The target was the transcriptional regulator MraZ from Halalkalibacterium halodurans.

Target sequence: MFMGEYRHNVDEKGRMIIPAKFREELGETFVVTRGLDRCLFVYPQVEWKKLEESLKNLPFTKKDARAFTRFFFSGATECELDKQGRVNIASPLREFAQLKKECVVIGVSNRVEIWSKELWEEYFAESEESFSEIAENIVDFDL

Starting minibinder sequence: NERRAYLRALAAYYLGKYGEALEILRDLLKISNDGDYRFFIMEIYLADKDPERRQEALAILDEVEAAQ

Predicted starting complex, target first:
């Protein structure tokens, strides 16, 4: 289970430190792909395999299911950590997520996410009020 | 405001309230047939283990496709 928020830079060659706390669960090889909101999703192999099994069972007669499957598979890259604990993020993925220098790395239960600092701050600033509204509604329903 | 509603759907998703996220996205798709909203529904499909809500996610996508 991944939790926490860390800040690291991506270098000019596309390498970025993965927080030490995440490395054991990610394993030696893992998958990086496109996320929903201009971030990157990082999956341990076991979680990626669960995703593959779920996608395999989708009814491929559905246009959006096919498009979503292409979105995840065509952007997915198997990665490994170097001896310094860095991942090399391919240029197309850096362009998609707008990773220039400062990044925010977060743990979200079964995956890690990599955000540009600028996009993360924009997302967090706008979402804080929404989380308060949703949390309030959840408490009411739990009663 | 579409962006704010989208962020509410994200908050619901991260809190595990997948039904609420789907309802927000259904309403958003009535305003705009945005590919990001449809992809978000697919992400909810993968995250939610309830078979009935999984079918609801696919049904929303069918409704949008039929309306085109």

All structures and binding outcomes here were predicted from models of the target with its binder, and none was measured.

## Round 1: Leu46 and Arg54

The binder received Leu46→Gln in helix 3 and Arg54→Phe in helix 4. Leu46 had rested against the target's Leu51, Leu55 and Phe68, while Arg54 only grazed its Ser54. The pair seemed to leave predicted affinity about where it was, so the starting sequence remained the working design. Gln46 kept only the Leu51 contact, and Phe54 brushed the target's Pro59. New packing by the binder's Phe39 may have offset the losses.

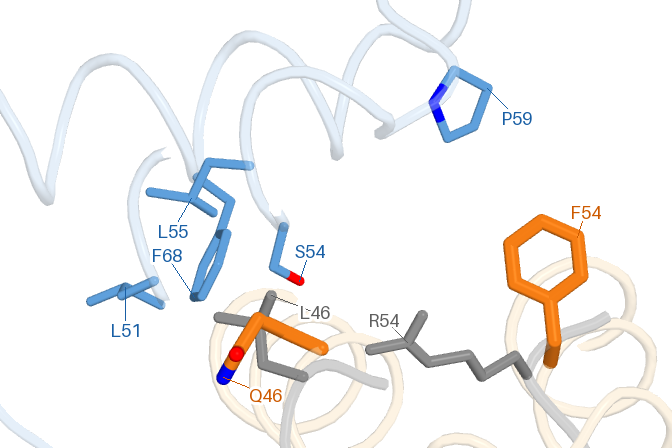
Leu46→Gln and Arg54→Phe with target Leu51, Ser54, Leu55, Pro59 and Phe68, showing old side chains in gray, new ones in orange and target residues in blue. Dashes in these pictures mark polar contacts in a single prediction; a bond that most other predictions lack is treated as absent in the text.

## Round 2: Met42

Met42→Arg replaced a helix 3 residue that lay against the target's Leu58, Ala65 and Phe68. This substitution was predicted to weaken binding and was dropped. The model could not place the variant reliably, but a charged group would probably be costly to bury among these nonpolar side chains.

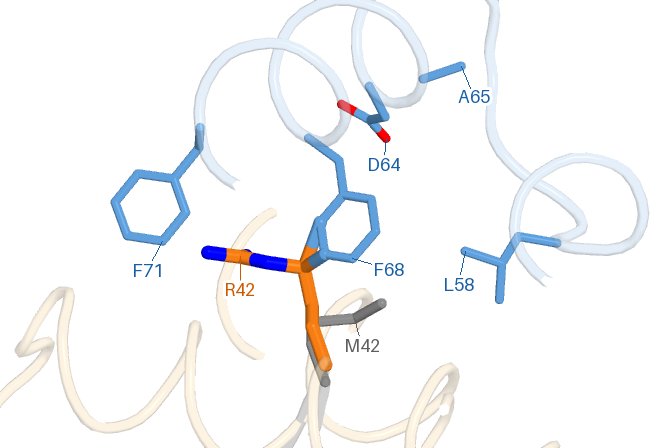
Met42→Arg with target Leu58, Asp64, Ala65, Phe68 and Phe71.

## Round 3: Ala12

In helix 1, Ala12→Gly removed a methyl group that just reached the target's Ile134. Set against the working design, the variant was about equal in predicted binding and was not kept. Gly12 had no lasting contact with the target, which suggested that the methyl had contributed little.

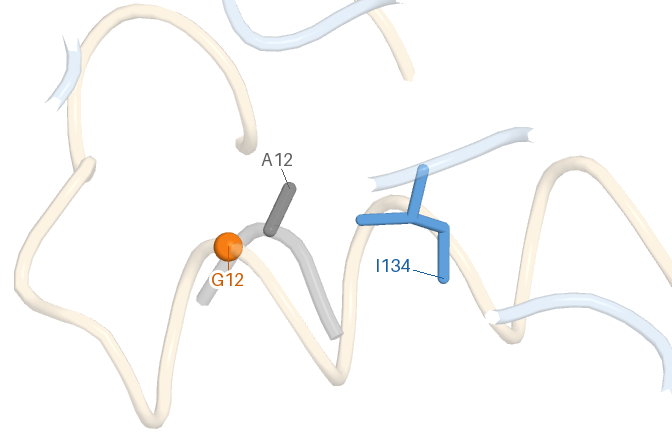
Ala12→Gly with target Ile134.

## Round 4: Gln68

Gln68→Glu altered the binder's C-terminal residue, which had no consistent contact with the target. Introduced into the working design, it produced no net change in computed binding and was left out. Glu68 did form a salt bridge with the target's Lys63, but an ion pair at an exposed, mobile chain end probably gained little over contact with water.

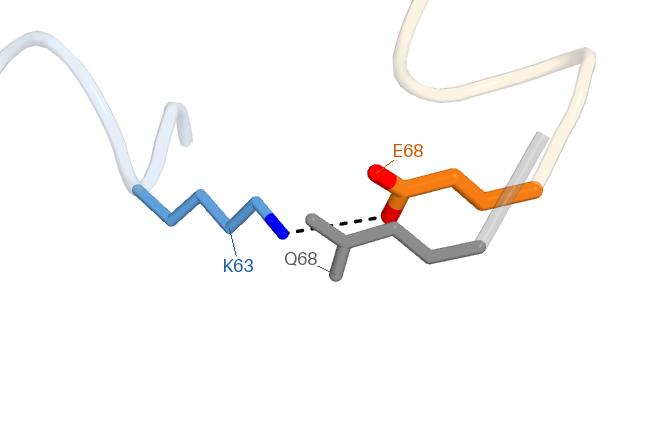
Gln68→Glu with target Lys63.

## Round 5: Lys17

Lys17→Arg changed a loop residue just after helix 1 that leaned on the target's Ile138. The modelled complex held about as tightly as before, and Lys17 stayed. Arg17 lay against the target's Val139 and Phe141 instead, apparently trading one peripheral contact for others of similar worth.

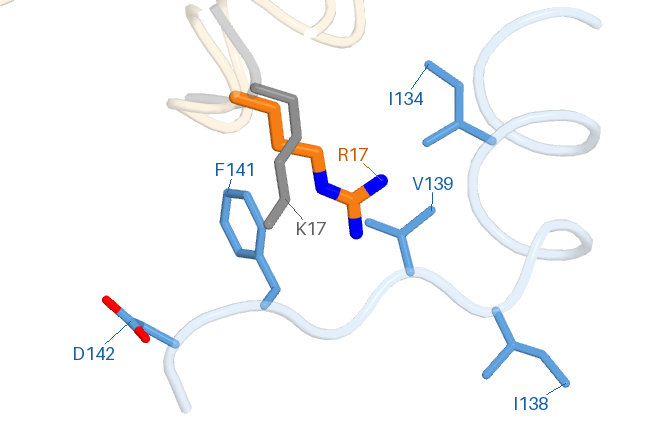
Lys17→Arg with target Ile134, Ile138, Val139 and Phe141.

## Round 6: Tyr14 and Lys17

Tyr14→Trp was combined with Lys17→Leu. Tyr14, in helix 1, had touched the target's Val108 and hydrogen-bonded to its Glu113, while Lys17 met Ile138. With both substitutions, the complex was expected to form about as readily, and neither was kept. Trp14 retained Val108 but lost the hydrogen bond, and Leu17 only skimmed Ile138. Tyrosine's bond to Glu113 may have been worth little, although the paired substitutions left this uncertain.

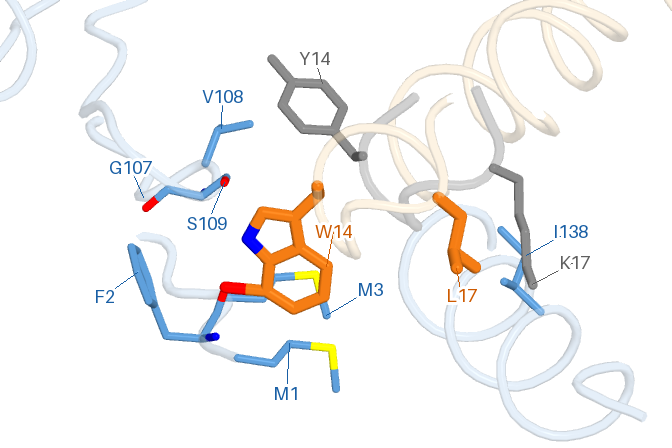
Tyr14→Trp and Lys17→Leu with target Gly107, Val108, Ser109 and Ile138.

## Round 7: Glu43

Glu43→Gln neutralized a helix 3 residue that touched the target's Leu36 and formed a salt bridge with its Arg111. Predicted affinity appeared higher, and the variant became the working design. Gln43 gave up the salt bridge, kept Leu36 and added the target's Phe68. Stripping water from a carboxylate in these greasy surroundings had probably cost more than the ion pair repaid, and a neutral amide of the same size would ease that penalty.

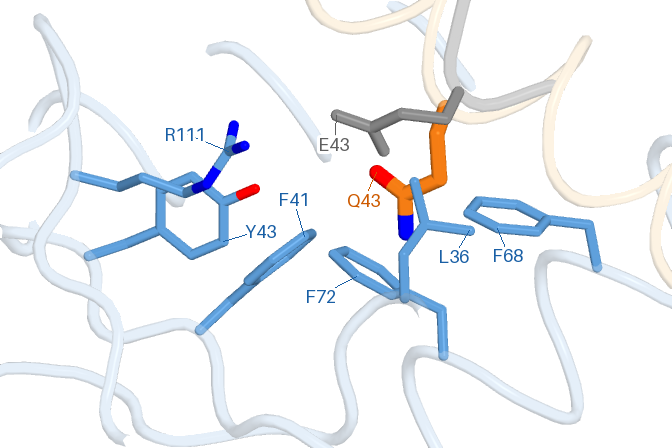
Glu43→Gln with target Leu36, Phe41, Phe68, Phe72 and Arg111.

## Round 8: Leu7 and Leu46

The binder next took Leu7→Tyr and Leu46→Tyr. Leu7, in helix 1, had touched the target's Glu126, and Leu46 was nestled among its Leu51, Leu55, Phe68 and Phe72. The calculations predicted much weaker binding, and both were discarded. No dependable binding arrangement emerged. A rigid ring may have crowded the hydrophobic site around position 46, but Tyr7 could also have been responsible.

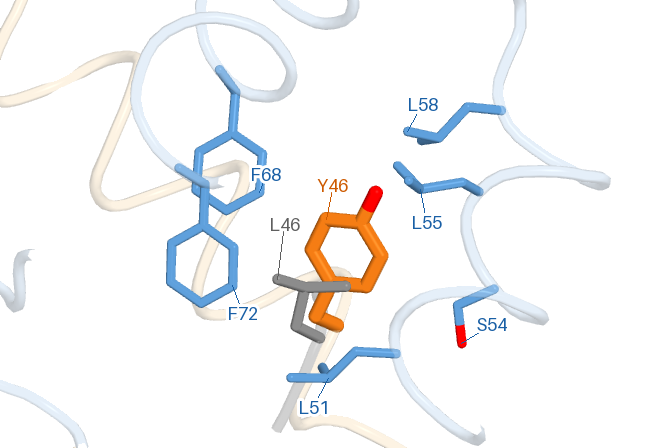
Leu46→Tyr with target Leu51, Leu55, Leu58, Phe68 and Phe72.

## Round 9: Lys49

Lys49→Tyr fell in the loop after helix 3, where the lysine made no regular contact with the target. Compared with the working design, the variant's predicted binding was essentially indistinguishable, so Lys49 remained. Tyr49 merely grazed the target's Glu47, Lys50 and Asn110, probably burying too little of its ring to matter.

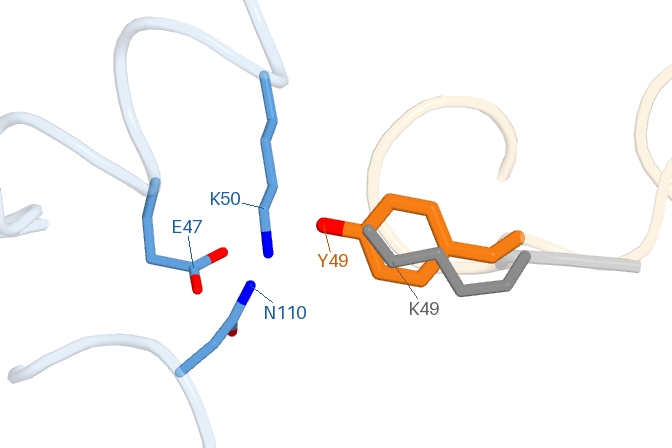
Lys49→Tyr with target Glu47, Lys50 and Asn110.

## Round 10: Leu10 and Phe39

Leu10→Tyr in helix 1 accompanied Phe39→Asn in helix 3. Leu10 had contacted the target's Asp37 and Tyr123, and Phe39 its Ala67, Phe68 and Phe71. Together they produced a loss in computed binding and were set aside. The variant's position on the target was uncertain. Asparagine likely could not replace the aromatic packing at 39, and tyrosine may have been too bulky at 10, but the two effects could not be separated.

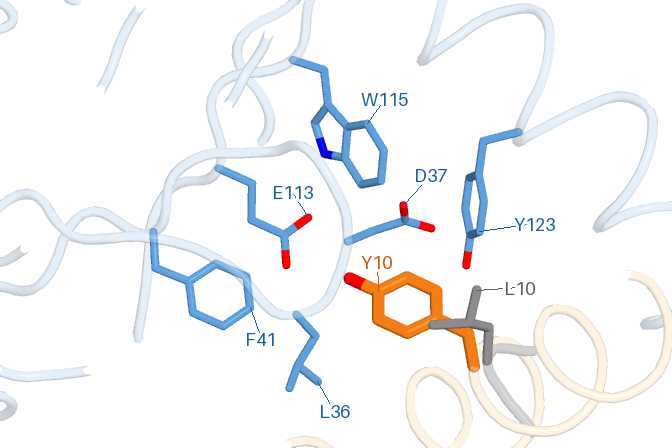
Leu10→Tyr with target Leu36, Asp37, Trp115 and Tyr123.

## Round 11: Met42

Met42→Tyr put a ring where the binder's methionine touched the target's Ala65 and Phe68. The modelled complex held less tightly than that of the working design, so Met42 stayed. Tyr42 kept both contacts, added the target's Leu58 and Asp64, and hydrogen-bonded to the Ala65 backbone, while the binder's Tyr6 and Leu61 lost contacts. The extra interactions did not explain the decline. Taken with round 2, it suggested a site suited to a flexible, nonpolar chain.

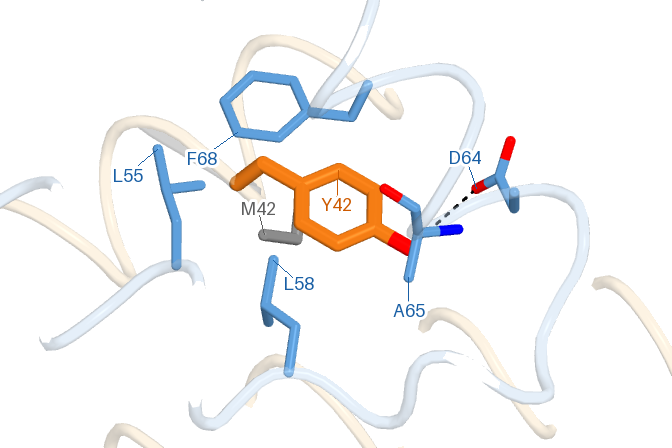
Met42→Tyr with target Leu58, Asp64, Ala65 and Phe68.

## Round 12: Tyr14

Tyr14→His shrank a binder ring that lay against the target's Val108, Glu113 and Tyr123 and hydrogen-bonded to Glu113. The complex was expected to form far more readily, and the variant became the working design. His14 kept those contacts and added a hydrogen bond to Tyr123, probably because its compact ring has two nitrogens able to engage separate partners. The binder's Arg3 also switched its salt bridge from the target's Glu126 to Asp37 and Glu122, while Arg4 took up Glu126, suggesting that helix 1 had settled differently.

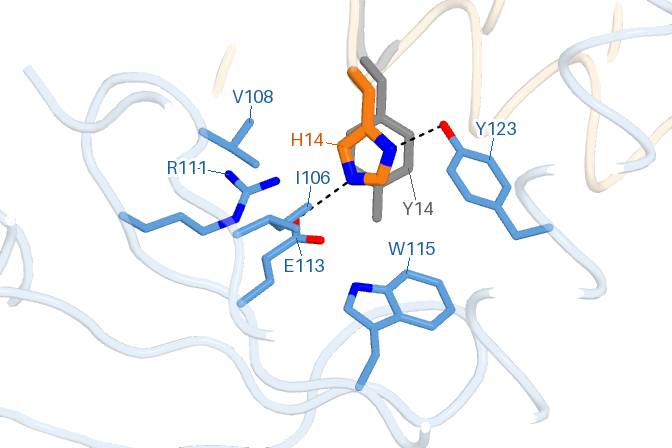
Tyr14→His with target Val108, Arg111, Glu113, Trp115 and Tyr123.

## Round 13: His14

His14→Val put a small, branched side chain in place of the binder ring that bridged the target's Glu113 and Tyr123 and touched Val108. Predicted affinity appeared far lower, and His14 was retained. The model found no convincing placement for the variant. Valine can make neither side-chain hydrogen bond and probably left the site underfilled.

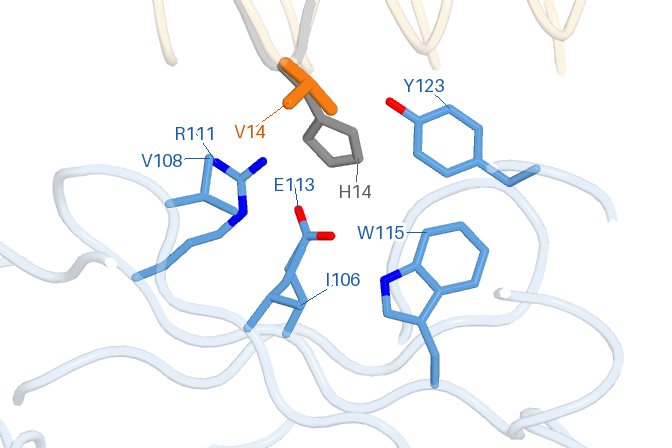
His14→Val, with the variant laid onto the earlier design's pose, beside target Val108, Glu113, Trp115 and Tyr123.

## Round 14: Phe39 and Leu46

Phe39→Tyr and Leu46→Met were made together in helix 3. Phe39 had packed against the target's Phe68 and Phe71, and Leu46 against its Leu51, Leu55 and Phe68. The pair was predicted to strengthen binding, and both entered the working design. Tyr39 kept its aromatic neighbors, added the target's Leu36 and hydrogen-bonded to the backbone of its Arg34. Met46 lay against the target's Leu58 and Phe68, and the binder's Tyr45 and Leu58 both reached the target's Pro59. The new hydrogen bond and methionine's flexibility were both plausible contributors, but neither substitution was tested alone.

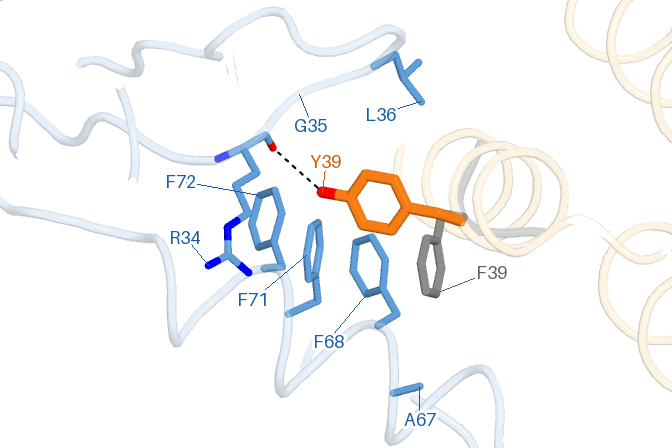
Phe39→Tyr with target Arg34, Gly35, Leu36, Phe68 and Phe71.

## Round 15: Tyr13

Tyr13→Ile replaced a helix 1 residue that covered the target's Leu36 and hydrogen-bonded to its Arg111. Against the working design, the variant's predicted binding was far inferior, and it was discarded. Its complex could not be modelled with confidence. Isoleucine lacks both the reach and the hydroxyl that probably let tyrosine serve a nonpolar and a polar neighbor at once.

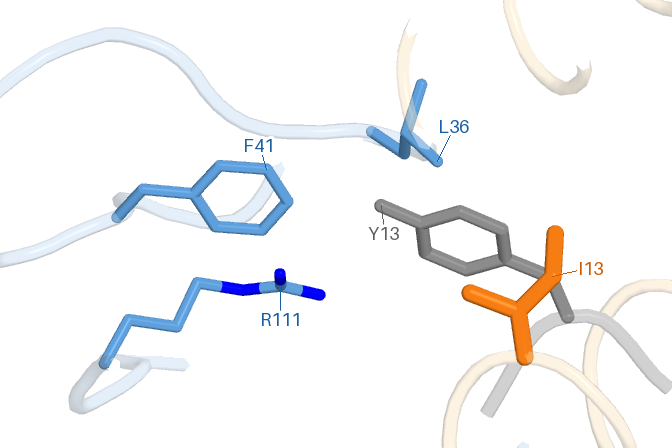
Tyr13→Ile with target Leu36, Phe41 and Arg111.

## Round 16: His14

His14→Tyr restored the binder's original residue where histidine hydrogen-bonded to the target's Glu113 and Tyr123. In the working design, this produced a large loss in computed binding, so His14 stayed. Tyr14 bonded to Glu113 and touched the target's Val108 and Phe131, but lost Tyr123. The binder's Arg3 left Asp37 and Glu122 and returned to Glu126. This mirror image of round 12 supported the idea that histidine helped seat helix 1.

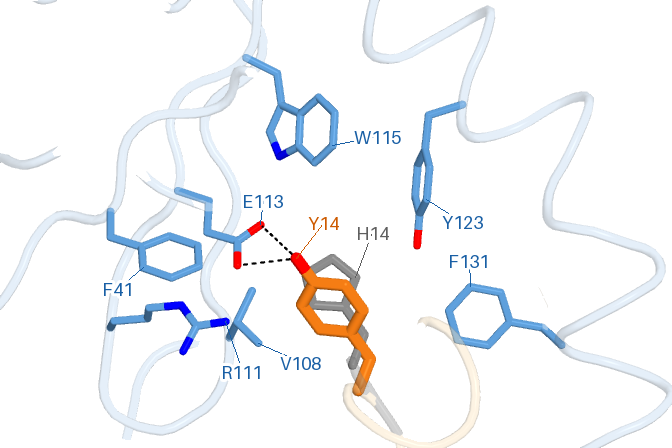
His14→Tyr with target Val108, Glu113, Tyr123 and Phe131.

## Round 17: Tyr39

Tyr39→Lys removed the binder ring that contacted the target's Leu36, Phe68 and Phe71 and bonded to the Arg34 backbone. The modelled complex held far less tightly, and Tyr39 was retained. Lys39 still touched both phenylalanines, but Leu36 and the hydrogen bond were lost, and the binder shifted on the target. A slender, charged chain was probably a poor filler for this aromatic site.

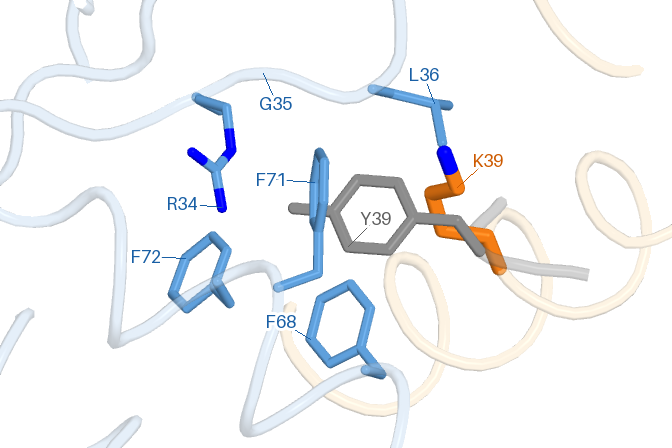
Tyr39→Lys with target Arg34, Leu36, Phe68 and Phe71.

## Round 18: Arg4 and Leu10

Helix 1 received Arg4→His and Leu10→Ser. Arg4 had formed salt bridges with the target's Glu126 and Glu129, and Leu10 had fitted against its Leu36, Trp115 and Tyr123. The complex was expected to form far less readily, and neither was kept. His4 only brushed the target's Ser130 and Glu133, while Ser10 hydrogen-bonded to Tyr123 but lost Leu36 and Trp115. The missing salt bridges, the reduced hydrophobic packing or both could have caused the drop.

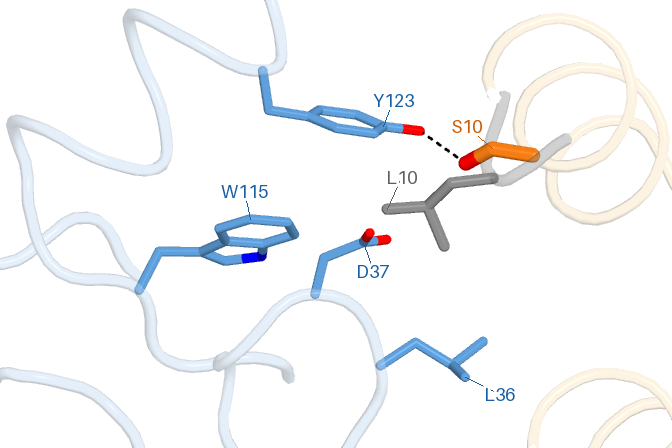
Leu10→Ser with target Leu36, Asp37, Trp115 and Tyr123.

## Round 19: His14 and Lys17

His14→Phe was paired with Lys17→Phe. The binder's His14 had bridged the target's Glu113 and Tyr123, and its Lys17 lay along Ile134 and Ile138. Predicted affinity appeared far lower, and the working design was unchanged. The variant had no well-defined placement. Phenylalanine's inability to make histidine's hydrogen bonds was a likely cause, in line with rounds 13 and 16, though Phe17 may have contributed.

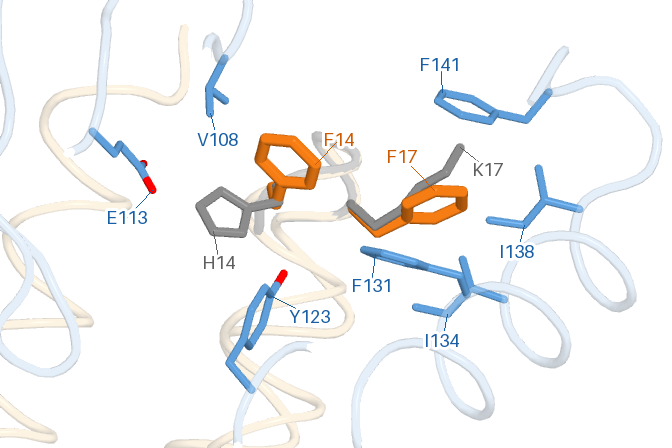
His14→Phe and Lys17→Phe, with the variant laid onto the earlier design's pose, beside target Glu113, Tyr123, Ile134 and Ile138.

## What the predictions favored

The best design came from round 14 and carried Tyr14→His, Phe39→Tyr, Glu43→Gln and Leu46→Met. Its interface was modelled with confidence, and it was predicted to bind far better than the starting minibinder.

Final sequence: NERRAYLRALAAYHLGKYGEALEILRDLLKISNDGDYRYFIMQIYMADKDPERRQEALAILDEVEAAQ

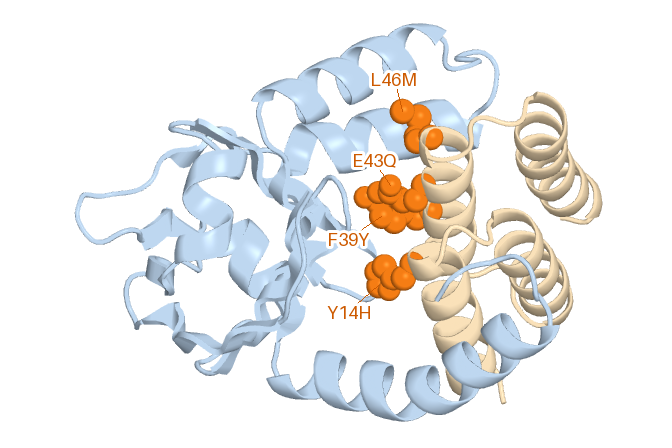
The whole final complex, with the target in pale blue, the binder in pale orange and side chains that differ from the start as orange spheres.

On the binder's helix 1, the predictions favored histidine at 14, bridging the target's Glu113 and Tyr123, and tyrosine at 13, spanning its Leu36 and Arg111. Leu10 supplied hydrophobic packing, and Arg3 and Arg4 paired with acidic target residues, although none of these three was tested alone.

On helix 3, they favored uncharged side chains around the target's Leu36, Leu58, Phe68 and Phe71: an aromatic ring at 39, flexible methionine at 42 and neutral glutamine at 43. Tyrosine at 39 and methionine at 46 improved predicted binding as a pair.

The substitutions tried alone at binder positions 12, 17, 49 and 68 made little difference. The predictions argued against putting charge into the hydrophobic patch at 39, 42 or 43, even with a salt bridge on offer, against a bulky ring at 42, and against giving up the hydrogen-bonding rings of Tyr13 and His14.